# A helical minibinder against a helix-turn-helix regulator

The starting design was a 90-residue helical minibinder that lay with its third helix along the target, a helix-turn-helix transcriptional regulator from the Terrabacteria group. All structures and binding effects described here were computed, and none was tested by experiment.

Target sequence: MDDFEKHLNRKLKNPSFAKKWEESEAEHTLVKALIQARIQAEMTQQELSEKSGIDQAVLSRIESGKANPSIRTLQKVANGLGKKLLIDFC

Starting binder sequence: SEEEAREFARYLAALWRAYRRGEITPEEYRERKREALRRFIAILSEILARLAEALARGEDPEEILRAYDRIGRVRRVAALLLEEIEEEER

In silico complex, binder last:
Amino acid sequence: MDDFEKHLNRKLKNPSFAKKWEESEAEHTLVKALIQARIQAEMTQQELSEKSGIDQAVLSRIESGKANPSIRTLQKVANGLGKKLLIDFC
Amino acid sequence: SEEEAREFARYLAALWRAYRRGEITPEEYRERKREALRRFIAILSEILARLAEALARGEDPEEILRAYDRIGRVRRVAALLLEEIEEEER
């Protein structure tokens, strides 16, 4: 994958490509953070479903990147995890 | 599989080299690259689905999350490269 990563770095110098890459980064980071928080809380997806009131099938689609959660859904996830939802613009 | 993804990355690199040497036309390069990228994305999506299922069951979560993150980033690059080819055709 070294040649592939070199290709990515060259493409990131293109402003249009870099913008599209950055736009997709937020979605990826959100899904990773959700999975990571659930794992740190030592919950299965089923257990989080029970504590959050969100259908497990919905959580599965979110965690597989097949659905984007609403802010209300994210708040339910945070409540089920016993955590505070914080959003920052940097 | 992961081996299939590596073989595919090598194929893309070889295709790029053939194009640079003038061994294939720009049109042939574009068509082969598009076909290869679509297949690559399908393989990566299958891997990501399996990793997401393992994470839902709580199996080895930190190692699996790292693989999920890496494979997800590679798929994002492949998707953007495919989109770029489709824009060039317009």

The binder's Val74, Val77 and Leu80 covered an aromatic patch formed by target Phe4, Phe17 and Trp21, with salt bridges around it. Further along, binder Leu55, Leu65 and Tyr68 gathered around target Ile35. Each mutant was made from the best design so far and compared with it, and only improvements were carried forward.

## The aromatic patch and its surroundings

Binding was evaluated for phenylalanine in place of Arg76, which was predicted to hurt. The third-helix arginine had lain against target Trp21 and His28, hydrogen-bonded to Ser24 and the Trp21 backbone, and formed a salt bridge with Glu25. Phenylalanine cannot supply those polar links, which may explain why the mutant could not be placed reliably.

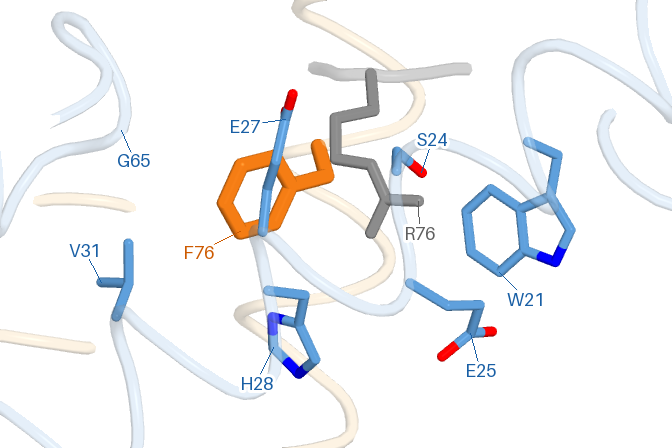
Phenylalanine (orange) in place of Arg76 (gray), with target residues including Trp21, Ser24, Glu25 and His28 in blue. Throughout, dashed lines are the polar contacts of just the one model drawn; the text goes by what most predictions agree on, which may be fewer bonds.

When aspartate was introduced in place of Glu87, predicted binding held steady. Near the end of the third helix, the shorter acid still formed the salt bridge to target Lys20.

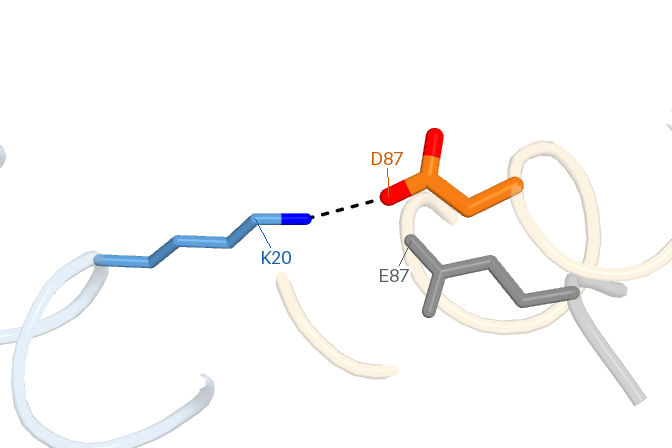
Aspartate in place of Glu87, with target Lys20.

Methionine in place of Leu80 was expected to leave the binder less able to bind. Leucine had nestled against target Phe17, Lys20 and Trp21, whereas the mutant yielded no trustworthy complex. A compact, branched side chain may fit there better than a flexible one.

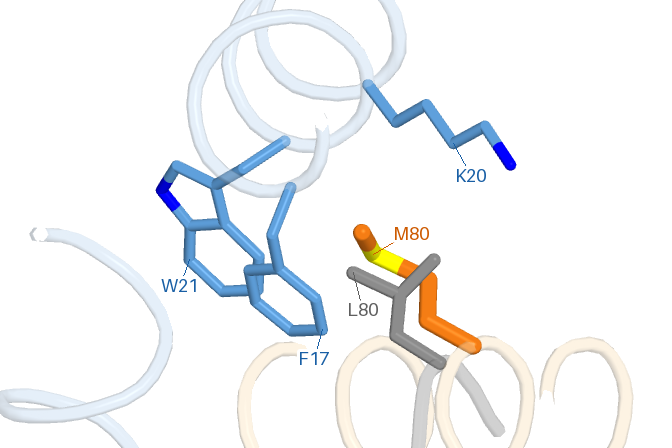
Methionine in place of Leu80, with target Phe17, Lys20 and Trp21.

Phenylalanine in place of Leu81 was evaluated next, and it hurt modelled binding. This third-helix leucine had only grazed target His7, Lys11 and Phe17. The ring may have been too bulky, but the mutant's position was too uncertain to tell.

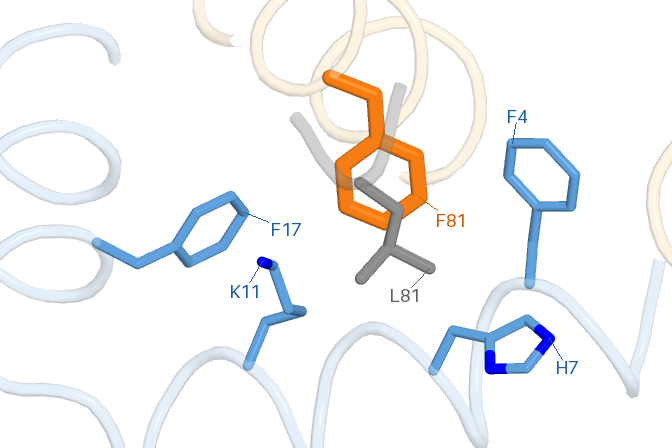
Phenylalanine in place of Leu81, with target Phe4, His7, Lys11 and Phe17.

With arginine in place of Ala13, computed binding stayed about level. Neither side chain made lasting contact from this first-helix position, so the new charge had no evident partner on the target.

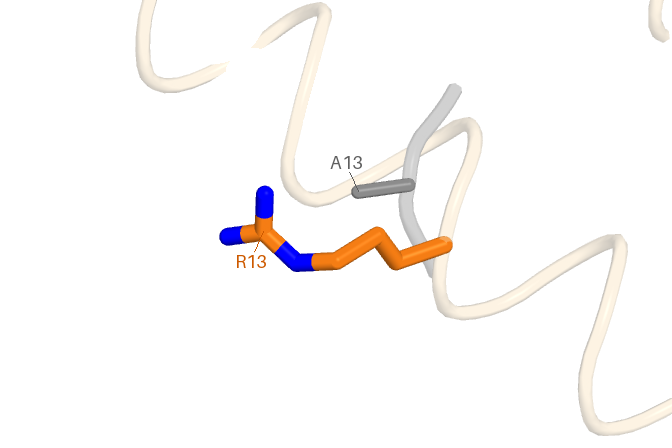
Arginine in place of Ala13, with the old binder overlaid on the new pose and no target residue close enough to draw.

The mutant with phenylalanine in place of Val74 was predicted to bind about as well. The ring kept valine's contact with target Phe4 and reached Met1, while binder Ala52 met target Glu63. Extra contacts alone did not make a better design.

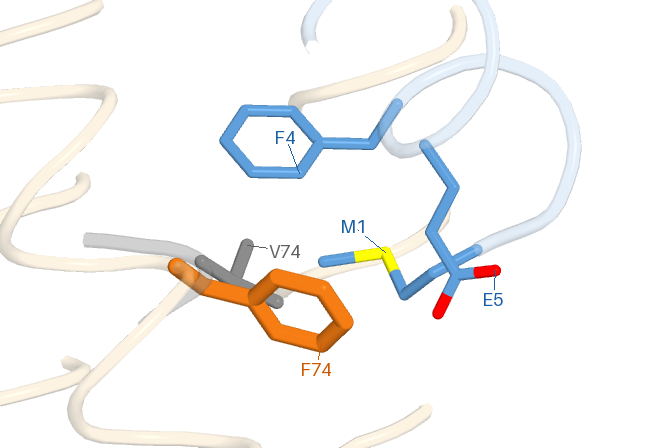
Phenylalanine in place of Val74, with target Met1, Phe4 and Glu5.

Glutamine in place of Glu87 neither helped nor hurt predicted binding. The salt bridge to target Lys20 became a hydrogen bond. Together with the aspartate mutant, this suggested that neither exact length nor charge was critical here.

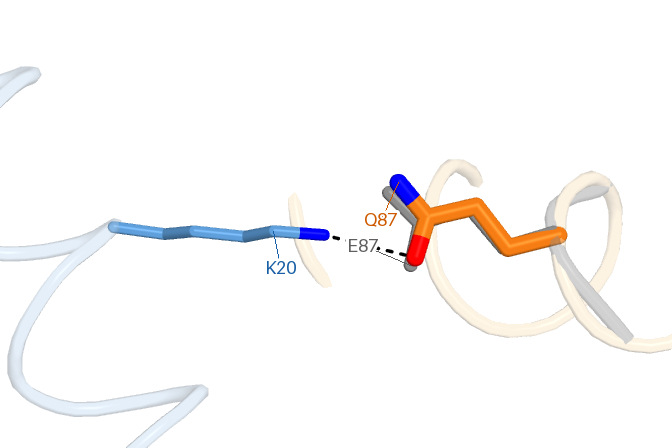
Glutamine in place of Glu87 beside target Lys20, with the old binder overlaid on the new pose.

When proline was put in place of Arg70, modelled binding declined. Arginine had merely brushed target Met1, and no dependable arrangement emerged for the mutant. Proline lacks the backbone hydrogen that helices use for bonding, so it probably disturbed the third helix.

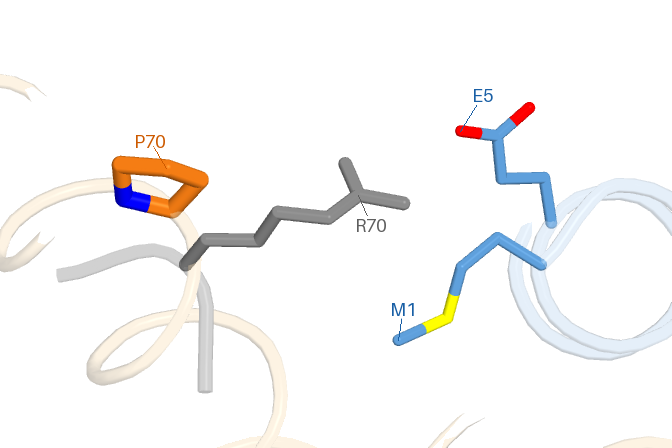
Proline in place of Arg70, with target Met1 and Glu5.

Leucine in place of Arg17 was expected to leave the binder just as able to bind. This first-helix position had no persistent contact with the target, whether charged or hydrophobic.

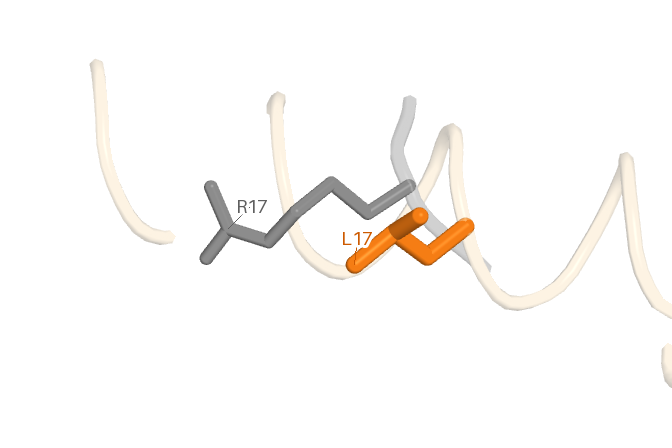
Leucine in place of Arg17, with the old binder overlaid on the new pose and no target residue in drawing range.

Binding was also evaluated for glutamate in place of Arg76, which was predicted to hurt. The model could not settle on a bound arrangement. Where arginine had paired with target Glu25, an acid would probably be repelled. The starting design remained the best design so far.

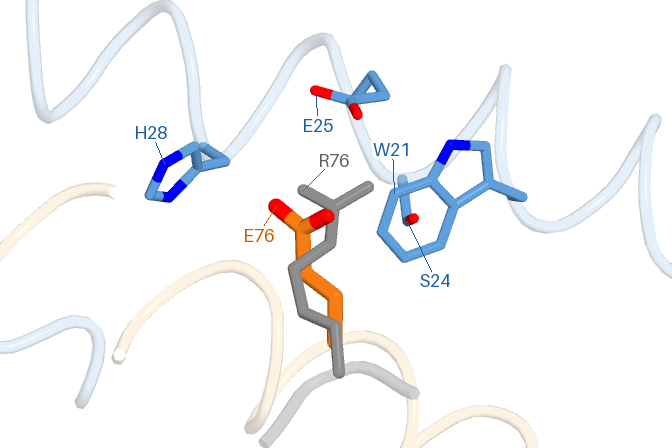
Glutamate in place of Arg76, with target Trp21, Ser24, Glu25 and His28.

## Around target Ile35 and the nearby loops

When glutamate was introduced in place of Ala56, predicted binding improved. This second-helix alanine had simply touched target Gln45. Glutamate lay against target Arg38 and Thr44, formed a salt bridge with Arg38 and hydrogen-bonded to the Gln45 backbone. Its reach and charge apparently suited partners that a methyl group could not use, and the change was kept.

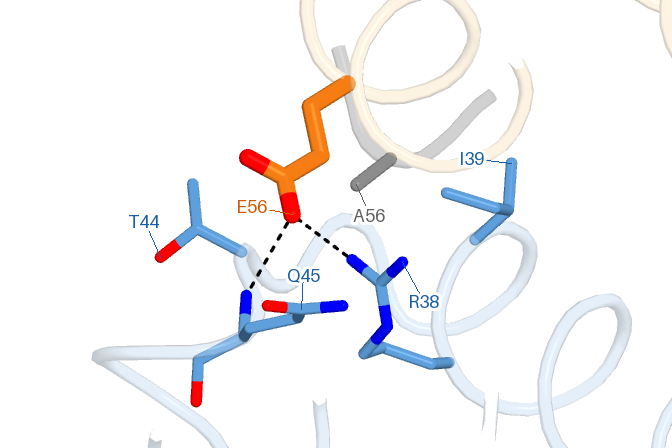
Glutamate in place of Ala56 near target Arg38, Thr44 and Gln45, with the old binder overlaid on the new pose.

Phenylalanine in place of Leu65 was expected to leave the binder better able to bind. In the best design so far, this third-helix leucine rested on target Gln36, while the ring covered Ile35 as well. Burying more hydrophobic surface plausibly helped, and Phe65 was carried forward with Glu56.

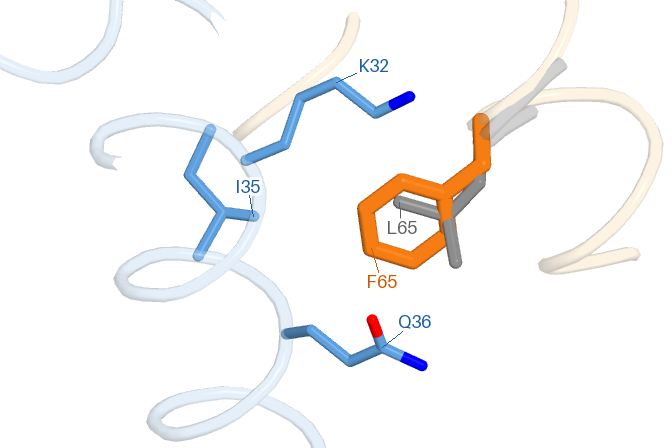
Phenylalanine in place of Leu65, with target Lys32, Ile35 and Gln36.

Glutamate in place of Tyr68, one turn along, hurt computed binding. Tyrosine had leaned on target Lys32 and Ile35 and hydrogen-bonded to the Glu63 backbone. Glutamate retained only the Ile35 contact, probably a poor setting for a charge, and was discarded.

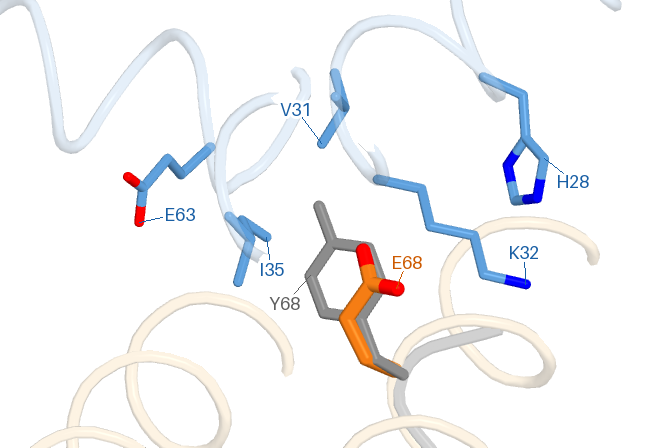
Glutamate in place of Tyr68, with target residues including Lys32, Ile35 and Glu63.

With glutamine in place of Arg75, modelled binding held steady. The third-helix arginine had touched target Gly65 and hydrogen-bonded to its backbone, whereas glutamine only skimmed that loop. Either the bond mattered little, or new contacts from binder Arg70 to target Met1 and binder Arg76 to target Ser24 compensated.

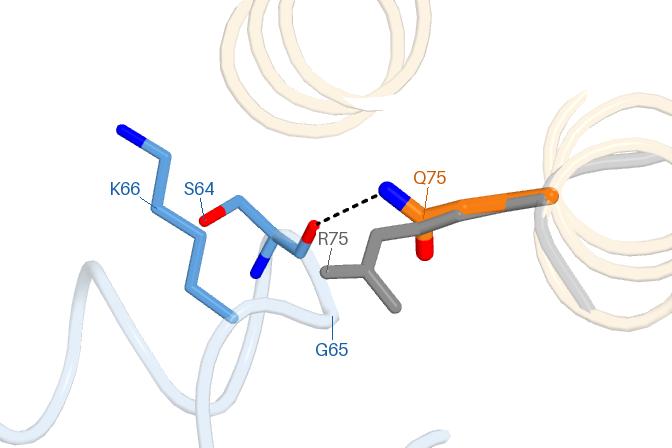
Glutamine in place of Arg75, with target Ser64, Gly65 and Lys66.

The mutant with tyrosine in place of Leu55 was predicted to bind about equally well. From the second helix, tyrosine kept leucine's contact with target Ile39 and added Glu42 and Met43. Nearby packing shifted, however, and binder Glu56 lost its salt bridge to target Arg38, so gains and losses may have cancelled.

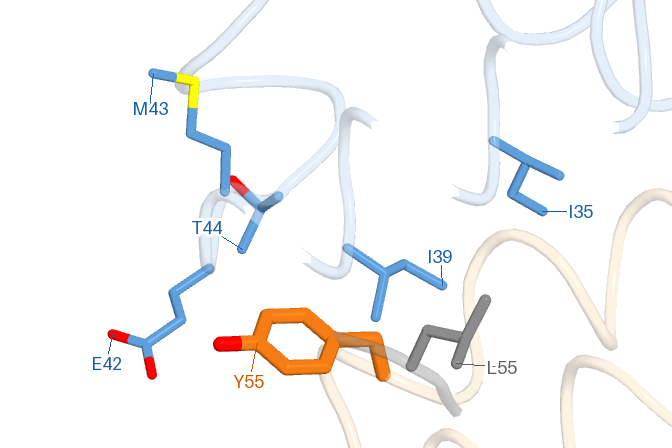
Tyrosine in place of Leu55, with target residues including Ile39, Glu42 and Met43.

## The edge by target His7

Binding was evaluated for alanine in place of Trp16, which neither helped nor hurt in the prediction. The first-helix tryptophan had only glancing contact with target His7 and Arg10, and alanine had none that lasted. The large ring apparently added little to the interface.

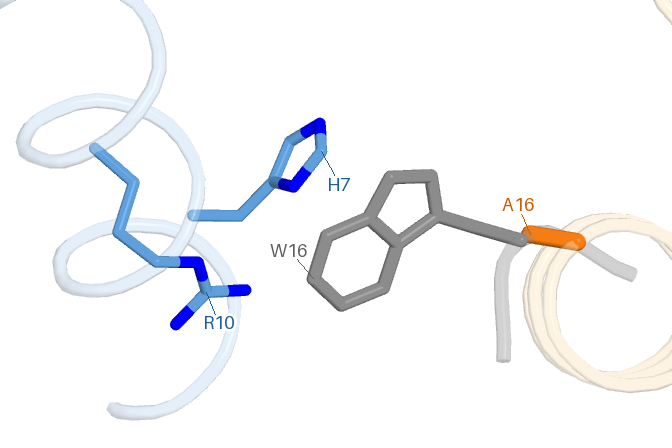
Alanine in place of Trp16, with target His7 and Arg10.

## Target His28 and the stretch around Gly65

When lysine was put in place of Arg76, predicted binding stayed about the same. Lysine lost the hydrogen bond to the target's Trp21 backbone but kept the Glu25 salt bridge, the Ser24 hydrogen bond and packing against Trp21 and His28. Set beside phenylalanine and glutamate, this suggested that a long, positive side chain was what mattered.

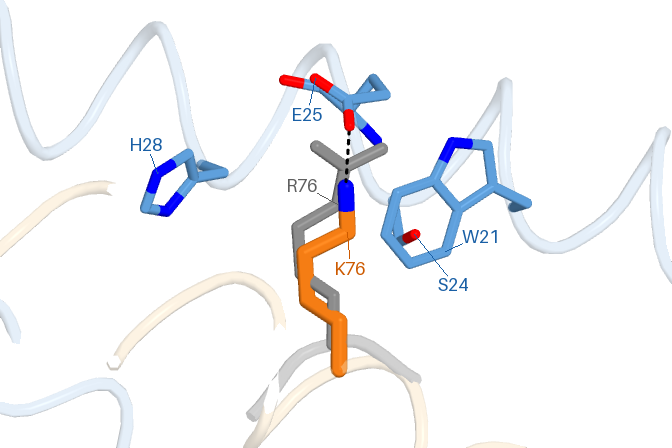
Lysine in place of Arg76, with target Trp21, Ser24, Glu25 and His28.

Tyrosine in place of Gly72 was expected to leave the binder better able to bind. Glycine had scarcely reached target His28. Tyrosine settled against target His28, Val31 and Gly65, while binder Arg76 gained a hydrogen bond to that histidine and packing against target Ser24. The ring probably filled a gap, and replacing flexible glycine may also have steadied the third helix. This change was kept.

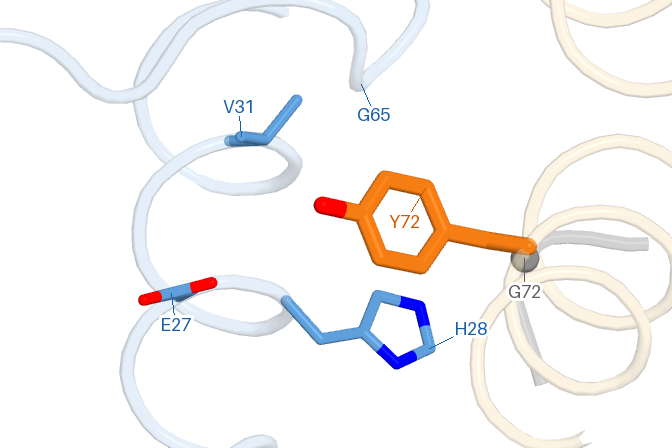
Tyrosine in place of Gly72, with target Glu27, His28, Val31 and Gly65.

Arginine in place of Ala52 hurt modelled binding and was dropped. The second-helix alanine had hardly met the target, whereas arginine pressed against its Ile35 and Ser64. Meanwhile, binder Ser45, Leu48 and Tyr68 lost contact with target Lys66, Ser64 and Lys32, respectively, suggesting that the long side chain displaced its neighbours.

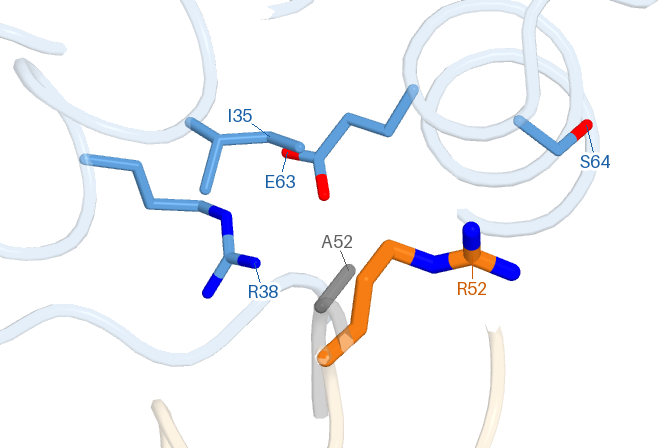
Arginine in place of Ala52, with target Ile35, Arg38, Glu63 and Ser64.

## The whole interface

The best design overall carried glutamate in place of Ala56, phenylalanine in place of Leu65 and tyrosine in place of Gly72. It was predicted to bind far better than the start, and its interface was modelled with confidence.

Final binder sequence: SEEEAREFARYLAALWRAYRRGEITPEEYRERKREALRRFIAILSEILARLAEALERGEDPEEIFRAYDRIYRVRRVAALLLEEIEEEER

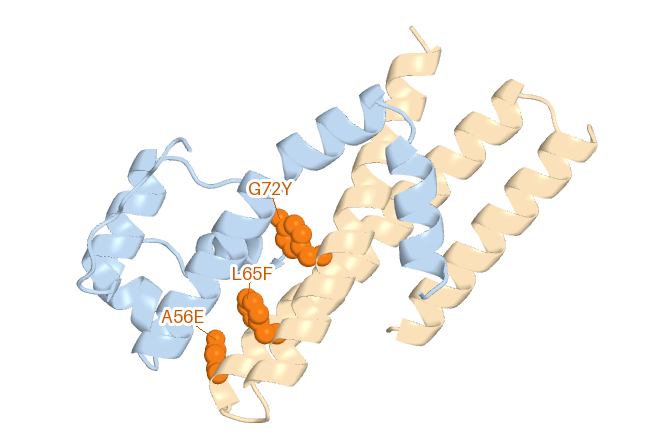
The final complex, with the target pale blue, the binder pale orange and the changed side chains Glu56, Phe65 and Tyr72 as orange spheres.

The predictions favored a binder whose third helix carried most of the interface. Aromatic side chains suited binder positions 65, 68 and 72, facing the target surface from His28 to Gln36. Position 76 called for arginine or lysine opposite target Glu25, and position 80 for leucine against target Phe17 and Trp21. On the second helix, glutamate at 56 complemented target Arg38.

Binder positions 13, 16, 17, 55, 74, 75 and 87 tolerated the changes tried, without clear gain. The predictions argued against losing the positive charge at 76, and against glutamate at 68, proline at 70, methionine at 80, phenylalanine at 81 and arginine at 52. Added bulk was favored where it appeared to meet a matching surface without disturbing the contacts around it.